The binder covered a largely helical face of a UPF0033 domain-containing protein from Gammaproteobacteria. On this surface, a proline-bearing loop led into a helix where nonpolar side chains lay among lysines and glutamines, and a neighboring helix added a phenylalanine and another lysine. The binder was a nanobody of 123 residues. All structures and outcomes here were computed rather than measured, so any statement about binding is a prediction resting on the score of a modeled interface.

Target sequence: MEILDLRNLHCPMPILKTKQALQKMNEGEEITVVTTDPHSEIDFKAFLGKTSNQLMKFWVKDGEYFFIIKKING

Starting nanobody sequence: QVQLVESGGGLAKPGGSLRLSCVATGTSIRRALLGWYRQAPGKDRELVAEITSDGTTDYADSVKGRFTISRDDAKNAVYLQMSDLKSEDTAVYYCNILALVYDSDDFDVKEYWGQGTRVTVSS

The two are predicted to dock like this:
Amino acid sequence: MEILDLRNLHCPMPILKTKQALQKMNEGEEITVVTTDPHSEIDFKAFLGKTSNQLMKFWVKDGEYFFIIKKING
Amino acid sequence: QVQLVESGGGLAKPGGSLRLSCVATGTSIRRALLGWYRQAPGKDRELVAEITSDGTTDYADSVKGRFTISRDDAKNAVYLQMSDLKSEDTAVYYCNILALVYDSDDFDVKEYWGQGTRVTVSS
């Protein structure tokens, strides 16, 4: 599991970079993504909802948005 | 519908320069993540350079200081200026576009690849 630091990137860059990362992952692997774009929660939930990948955990701390995503092959 | 047309490849001597171009039709690059990848014979495809919509760039260590990625959103084009070419730069170079696309009010991420342009560096 790796941490993907996407702070200071604006929509849609966090989504695009997360898709790149997920494409390189094997089924069952998890990645933690951190962003600062305030639209991130809505964007990531919408993006992941169109895939088989699973949002395992989401939280916000000090203006940073954290997502734990599990790769699931559809 | 979406097409990426690469050009500018060819034969170069060591120390030489080439400029690769990729023009997209059927989609806008304005908010896209743009990249150049290359694949040498017998090797995996690797990222060479990428540029975000706000102009932030990233380069493979092997090309830093020699290659420059740029974009021209008005021409819907991405470029790779290659300088101080070396034999290890010999590869097929591919343009890559990763974009957020709204189809029928749908939210999707699309990835597009060019067909590749060959670069050969030899004495």
């Amino acid at each position: 599991m790796e941490i993907l630091d996407l702070r200071n990137l604006h929509c849609p860059m966090p989504i695009l970079k997360t898709k790149q990362a997920l494409q390189k992952m094997n089924e069952g692997e998890e990645i933690t993504v951190v962003t600062t774009d305030p639209h991130s929660e809505i964007d990531f939930k919408a993006f992941l909802g169109k895939t088989s990948n699973q949002l395992m955990k989401f939280w916000v701390k000090d203006g940073e948005y954290f997502f734990i995503i599990k790769k699931i092959n559809g | 519908q979406v097409q990426l047309v690469e050009s500018g490849g060819g034969l170069a001597k060591p120390g030489g320069s080439l400029r690769l171009s990729c023009v997209a039709t059927g989609t806008s690059i304005r908010r896209a993540l743009l990249g150049w990848y290359r694949q040498a014979p017998g090797k995996d495809r690797e990222l060479v350079a990428e540029i975000t919509s706000d102009g932030t760039t990233d380069y493979a260590d092997s090309v830093k200081g020699r290659f420059t990625i740029s974009r021209d959103d008005a021409k819907n084009a991405v470029y790779l200026q290659m300088s101080d070419l070396k034999s290890e730069d010999t590869a097929v170079y591919y343009c890559n576009i990763l974009a957020l696309v709204y189809d029928s009010d749908d939210f999707d991420v699309k990835e597009y690849w060019g067909q590749g342009t060959r670069v050969t560096v030899s004495s």

Residues are numbered sequentially along each chain, not by an antibody convention. In the starting model, the binder's CDR1 and CDR2 loops met the target around P12, M13, K17 and Q20, while CDR3 stretched across L16 and K19 toward A46, F47 and K50. Each round mutated the reference, meaning the best design so far, and was compared with it.

Round 1 changed L to S at position 33, in CDR1, and was predicted to be deleterious. The leucine had rested against the target's M13, L16 and K17. The serine variant could not be placed reliably, so its contacts were unknown, but a small polar side chain would probably leave this nonpolar patch poorly covered. The starting design remained the reference.

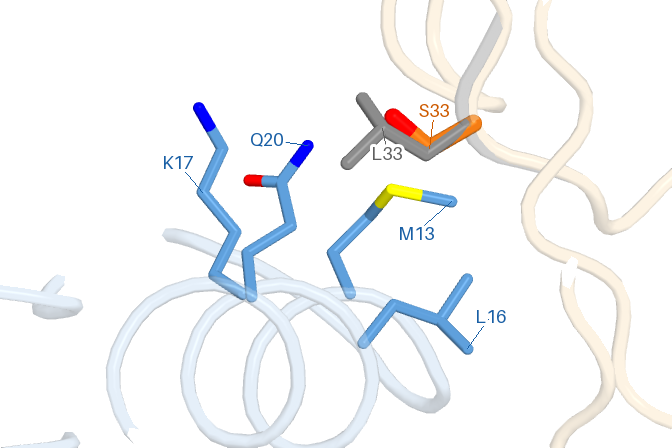
L to S at position 33, with the variant laid onto the earlier pose, showing the old side chain in gray, the new one in orange and target M13, L16, K17 and Q20 in blue. In every panel, a dashed line is a polar contact in that particular model; the text counts only contacts that most of the models share.

Round 2 combined D to E at position 54, in CDR2, with F to I at position 107, in CDR3. The pair was predicted to be neutral. The longer E54 lay against target H10 and hydrogen-bonded to it, where aspartate had only grazed it. I107 kept the phenylalanine's contacts with target A46 and F47 and added D43, but lost the packing and backbone hydrogen bond with K50. That lysine's salt bridge passed from binder D106 to D103. Gains and losses may have canceled, and neither mutation was kept.

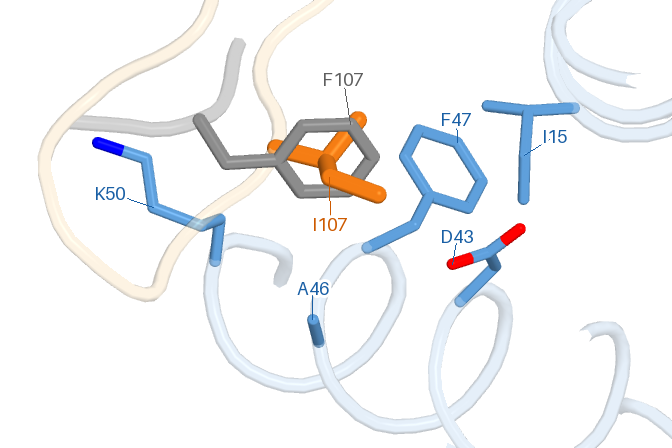
F to I at position 107, with target I15, D43, A46, F47 and K50.

In round 3, E to Y at position 50, in CDR2, was computed to be unfavorable and was discarded. The glutamate had formed a salt bridge with target K17 and a hydrogen bond to Q20. Tyrosine removed the charge and introduced a large ring, either of which could have disturbed this polar site, although the model was too uncertain to show how.

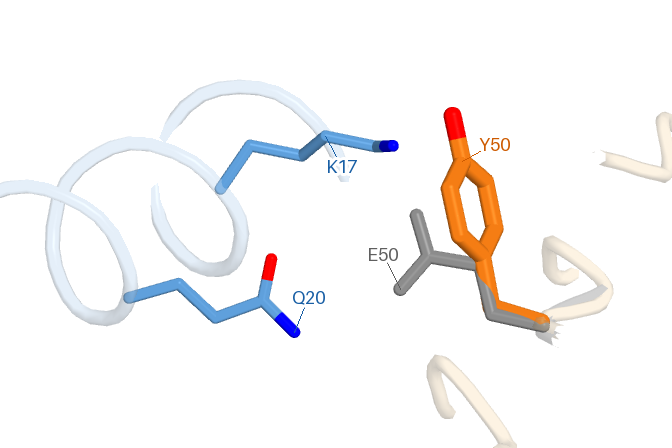
E to Y at position 50, laid onto the earlier pose beside target K17 and Q20.

Round 4 paired L to H at position 33 with D to S at position 106, in CDR3, and was about level with the reference by the score. The binder shifted on the target. H33 retained only M13 from the leucine's contacts, and S106 gave up the salt bridge to target K50. Binder E50 lost its bridge to K17, and T52 left M13. Meanwhile, binder R31 moved from target P12 to C11 and H39 and formed a salt bridge with D43, perhaps compensating. The reference was unchanged.

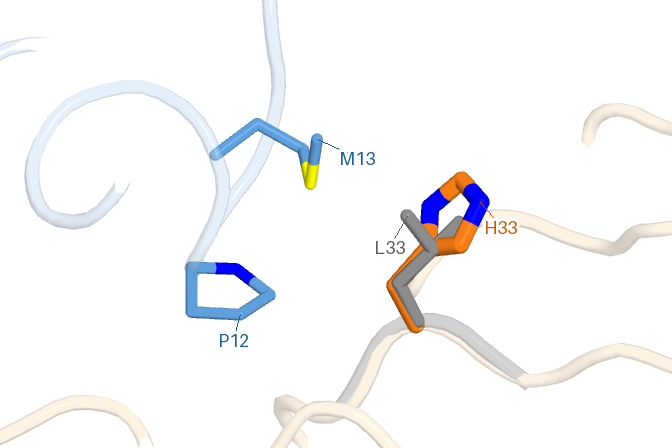
L to H at position 33, with the old binder laid onto the new pose near target P12 and M13.

Round 5 changed V to I at position 109, in CDR3, and the variant was superior by the score. Valine had touched target L16, K19 and F47. Isoleucine, also branched but larger by one carbon, preserved those contacts and reached I15 as well. It probably filled the nonpolar space between the helices more completely. This design became the reference.

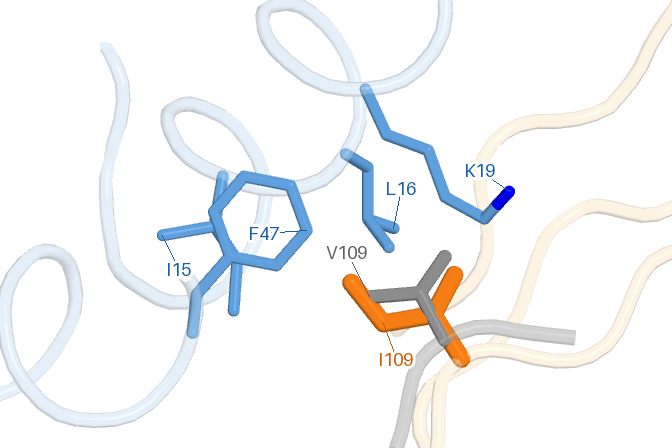
V to I at position 109, among target I15, L16, K19 and F47.

Round 6, F to W at position 107, was predicted to be beneficial. In the reference, the phenylalanine lay against target A46 and K50, with a backbone hydrogen bond to K50. Tryptophan retained all of this and extended to I15 and F47. Its broad ring seemed well suited to spanning the helices, covering both nonpolar side chains and the hydrocarbon stem of the lysine. W107 was carried forward.

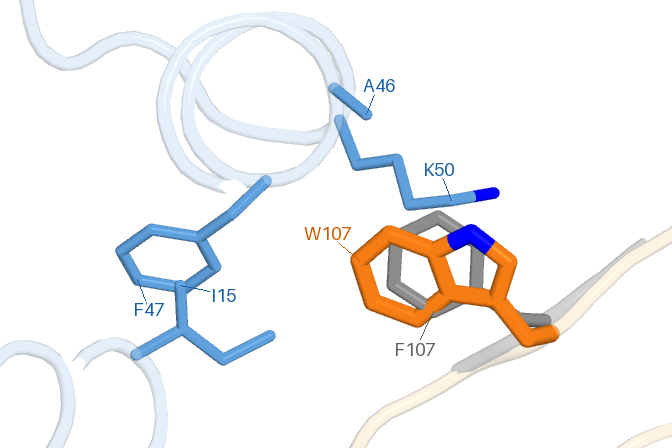
F to W at position 107, with target I15, A46, F47 and K50.

Round 7 introduced E to S at position 50 and L to M at position 98, in CDR3. Together they were computed to be favorable. S50 hydrogen-bonded to target K17 and Q20, and binder D58 took over the salt bridge to K17. The flexible M98 added Q20 to the leucine's contacts with L16 and K19. Binder T52 also met K17 and framework L47 met Q20, while binder R31 and D54 loosened their hold on the target's loop. A smaller residue at 50 may have let its neighbors settle closer, but the two effects could not be separated. Both mutations entered the reference.

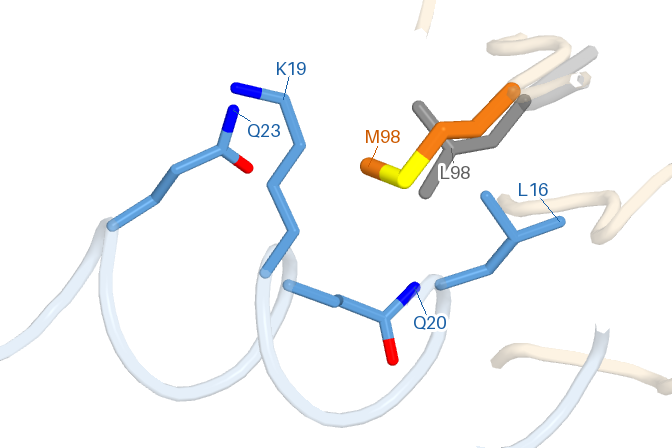
L to M at position 98, beside target L16, K19, Q20 and Q23.

Round 8 changed A to L at position 32, in CDR1, and S to T at position 50. The result was far inferior by the score. A32 had only brushed target M13, whereas S50 had hydrogen-bonded to K17 and Q20. Both replacements added bulk, which suggested crowding, but no trustworthy arrangement of the complex emerged to show which was responsible. Both were dropped.

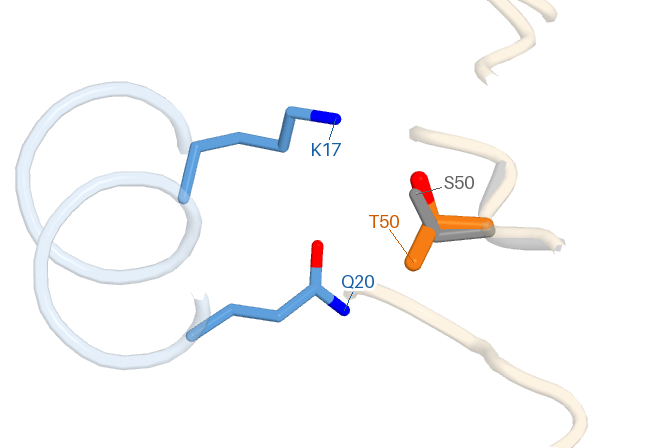
S to T at position 50, laid onto the earlier pose near target K17 and Q20.

In round 9, R to N at position 31, in CDR1, and D to S at position 106 were jointly predicted to be beneficial. The arginine had only skimmed target C11, P12, M13 and L16, and asparagine made similarly faint contact, without C11. S106 surrendered the salt bridge to target K50, and binder S50 lost its hydrogen bond to Q20. These contacts did not explain the gain, though they showed that the bridge to K50 was dispensable here. The double mutant became the reference.

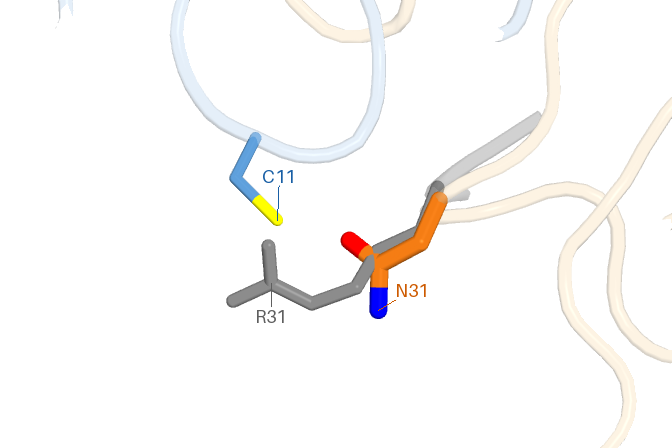
R to N at position 31, near target C11.

Round 10, D to N at position 58 in CDR2, was inferior by the score. Aspartate had formed the salt bridge to target K17, which asparagine scarcely reached. Because the two side chains are nearly the same size, the missing negative charge was the likely cause. D58 stayed.

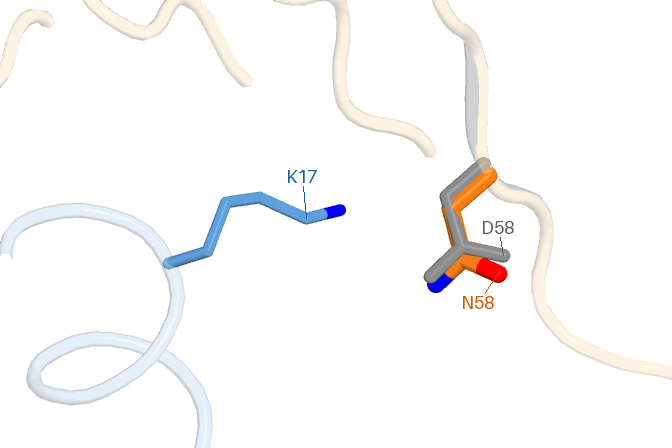
D to N at position 58, beside target K17.

Round 11 combined N to D at position 31 with L to M at position 33 and was predicted to be strongly deleterious. M33 met the same target residues as leucine, namely L16, K17 and Q20. D31 stayed in faint contact with P12 and M13 but no longer grazed L16. So small a change in contacts did not account for the outcome. A charge beside nonpolar residues may have been costly, or methionine may have fitted less well. Neither was retained.

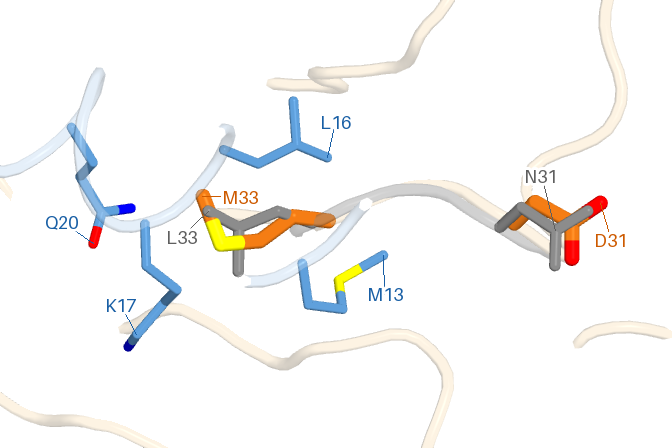
L to M at position 33 and N to D at position 31, with target M13, L16, K17 and Q20.

Round 12 made two CDR3 mutations, L to F at position 100 and D to S at position 108, and was computed to be unfavorable. F100 rested on target P12 as leucine had, and neither residue at 108 held a lasting contact with the target. However, binder W107 lost its contact with I15. Either mutation might have altered how the loop presented the tryptophan. The reference stood.

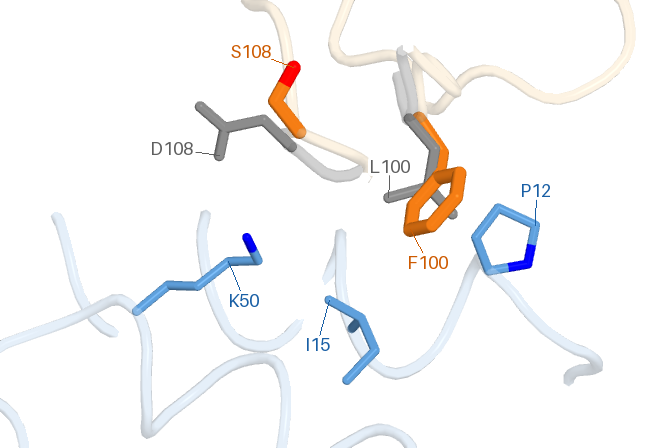
L to F at position 100 and D to S at position 108, with target P12, I15 and K50.

In round 13, T to M at position 52, in CDR2, was predicted to be deleterious. Both side chains contacted target L9, M13 and K17, and binder S50 even regained its hydrogen bond to Q20. The contacts offered no explanation, although a compact threonine may fit this space with less strain than a long methionine. T52 was kept.

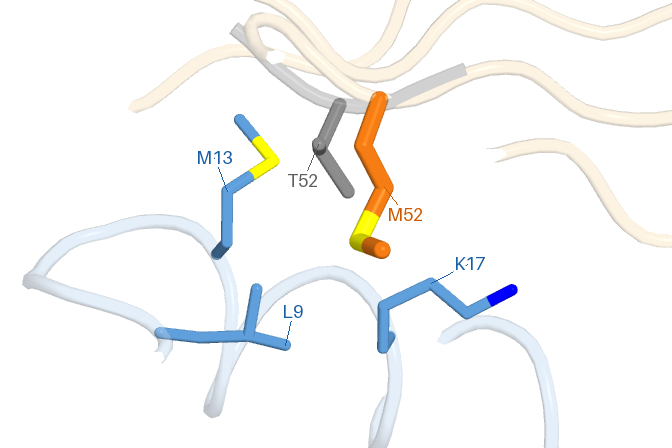
T to M at position 52, among target L9, M13 and K17.

Round 14 made A to L at position 32 alone, and the variant was far inferior by the score. Leucine, like alanine, hardly met target M13, while binder L33 gained contact with M13 and S50 bonded to Q20. Since the interface showed no loss, the larger side chain may have crowded the binder's own CDR1. This mutation could have sufficed for the drop in round 8, leaving the effect of T50 unresolved. A32 remained.

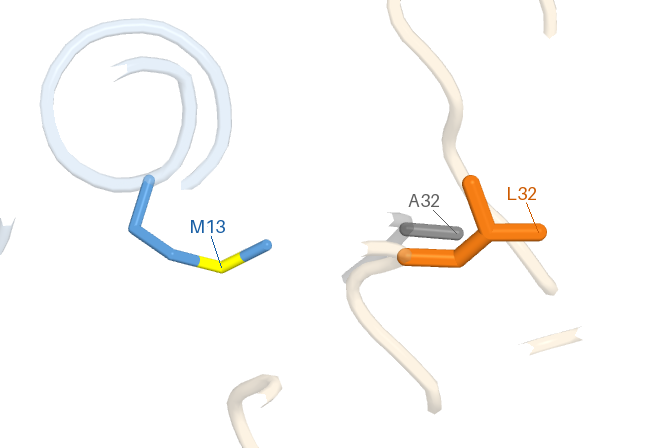
A to L at position 32, near target M13.

Round 15 changed S to A at position 53, in CDR2, and L to G at position 100. The combination was computed to be unfavorable. Both smaller residues largely withdrew from the target, A53 from M13 and G100 from P12. Binder S50 and D58 lost their bonds to K17, and W107 traded I15 for C11. New contacts from binder L33 to M13 and Y37 to Q23 apparently did not compensate, and the variant was set aside.

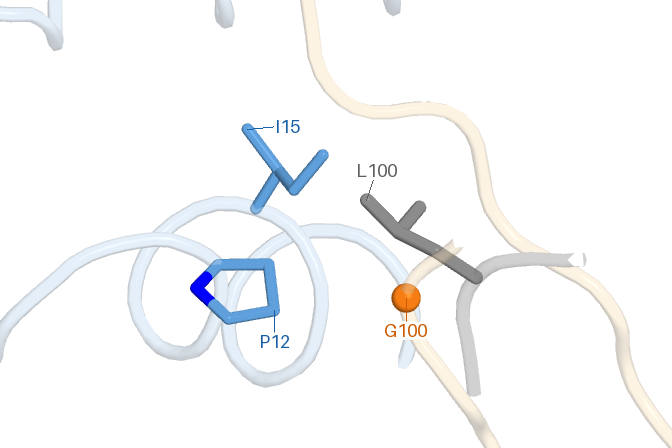
L to G at position 100, with target P12 and I15.

Round 16 restored two starting residues, M to L at position 98 and I to V at position 109, and was inferior by the score. L98 matched methionine's contacts with target L16, K19 and Q20, but V109 no longer reached I15. This mirrored round 5 and pointed to position 109, without establishing whether methionine mattered at 98. The reference was retained.

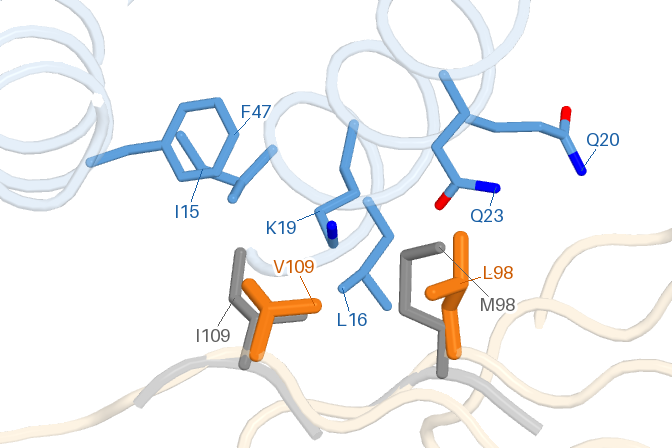
I to V at position 109 and M to L at position 98, with target I15, L16, K19, Q20, Q23 and F47.

The best design overall came from round 9. It carried N31, S50, M98, S106, W107 and I109, was far superior to the start by the score, and had a confidently modeled interface.

Final nanobody sequence: QVQLVESGGGLAKPGGSLRLSCVATGTSIRNALLGWYRQAPGKDRELVASITSDGTTDYADSVKGRFTISRDDAKNAVYLQMSDLKSEDTAVYYCNIMALVYDSDSWDIKEYWGQGTRVTVSS

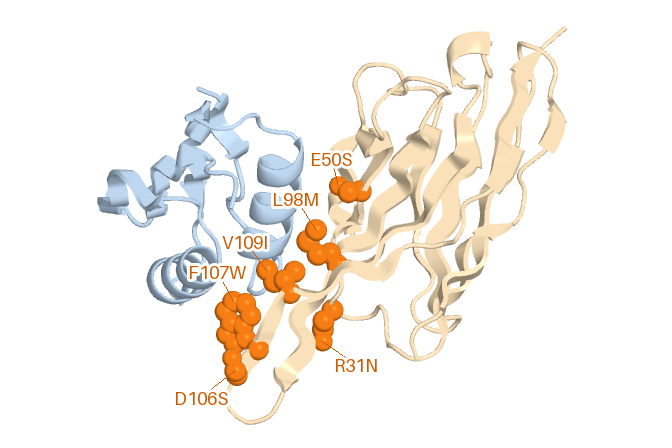
The whole final complex, with the target in pale blue, the binder in pale orange and side chains that differ from the start as orange spheres.

On this target, the predictions favored fuller nonpolar coverage of I15, L16 and F47, supplied by a broad tryptophan at binder position 107 and an isoleucine at 109. Around that core, binder L33 and M98 covered L16 and Q20, L100 rested on P12, and the compact T52 and S53 met M13. Target K17 was best served by a negative charge at binder position 58, accompanied by a small hydrogen-bonding serine at 50, whereas target K50 could do without a salt bridge. At the rim, binder E111 hydrogen-bonded to target Q23. The predictions disfavored leucine at 32, tyrosine at 50, methionine at 52, serine at 33 and loss of the charge at 58. Less certainly, because they came with other mutations, they also argued against aspartate at 31, methionine at 33, and phenylalanine or glycine at 100.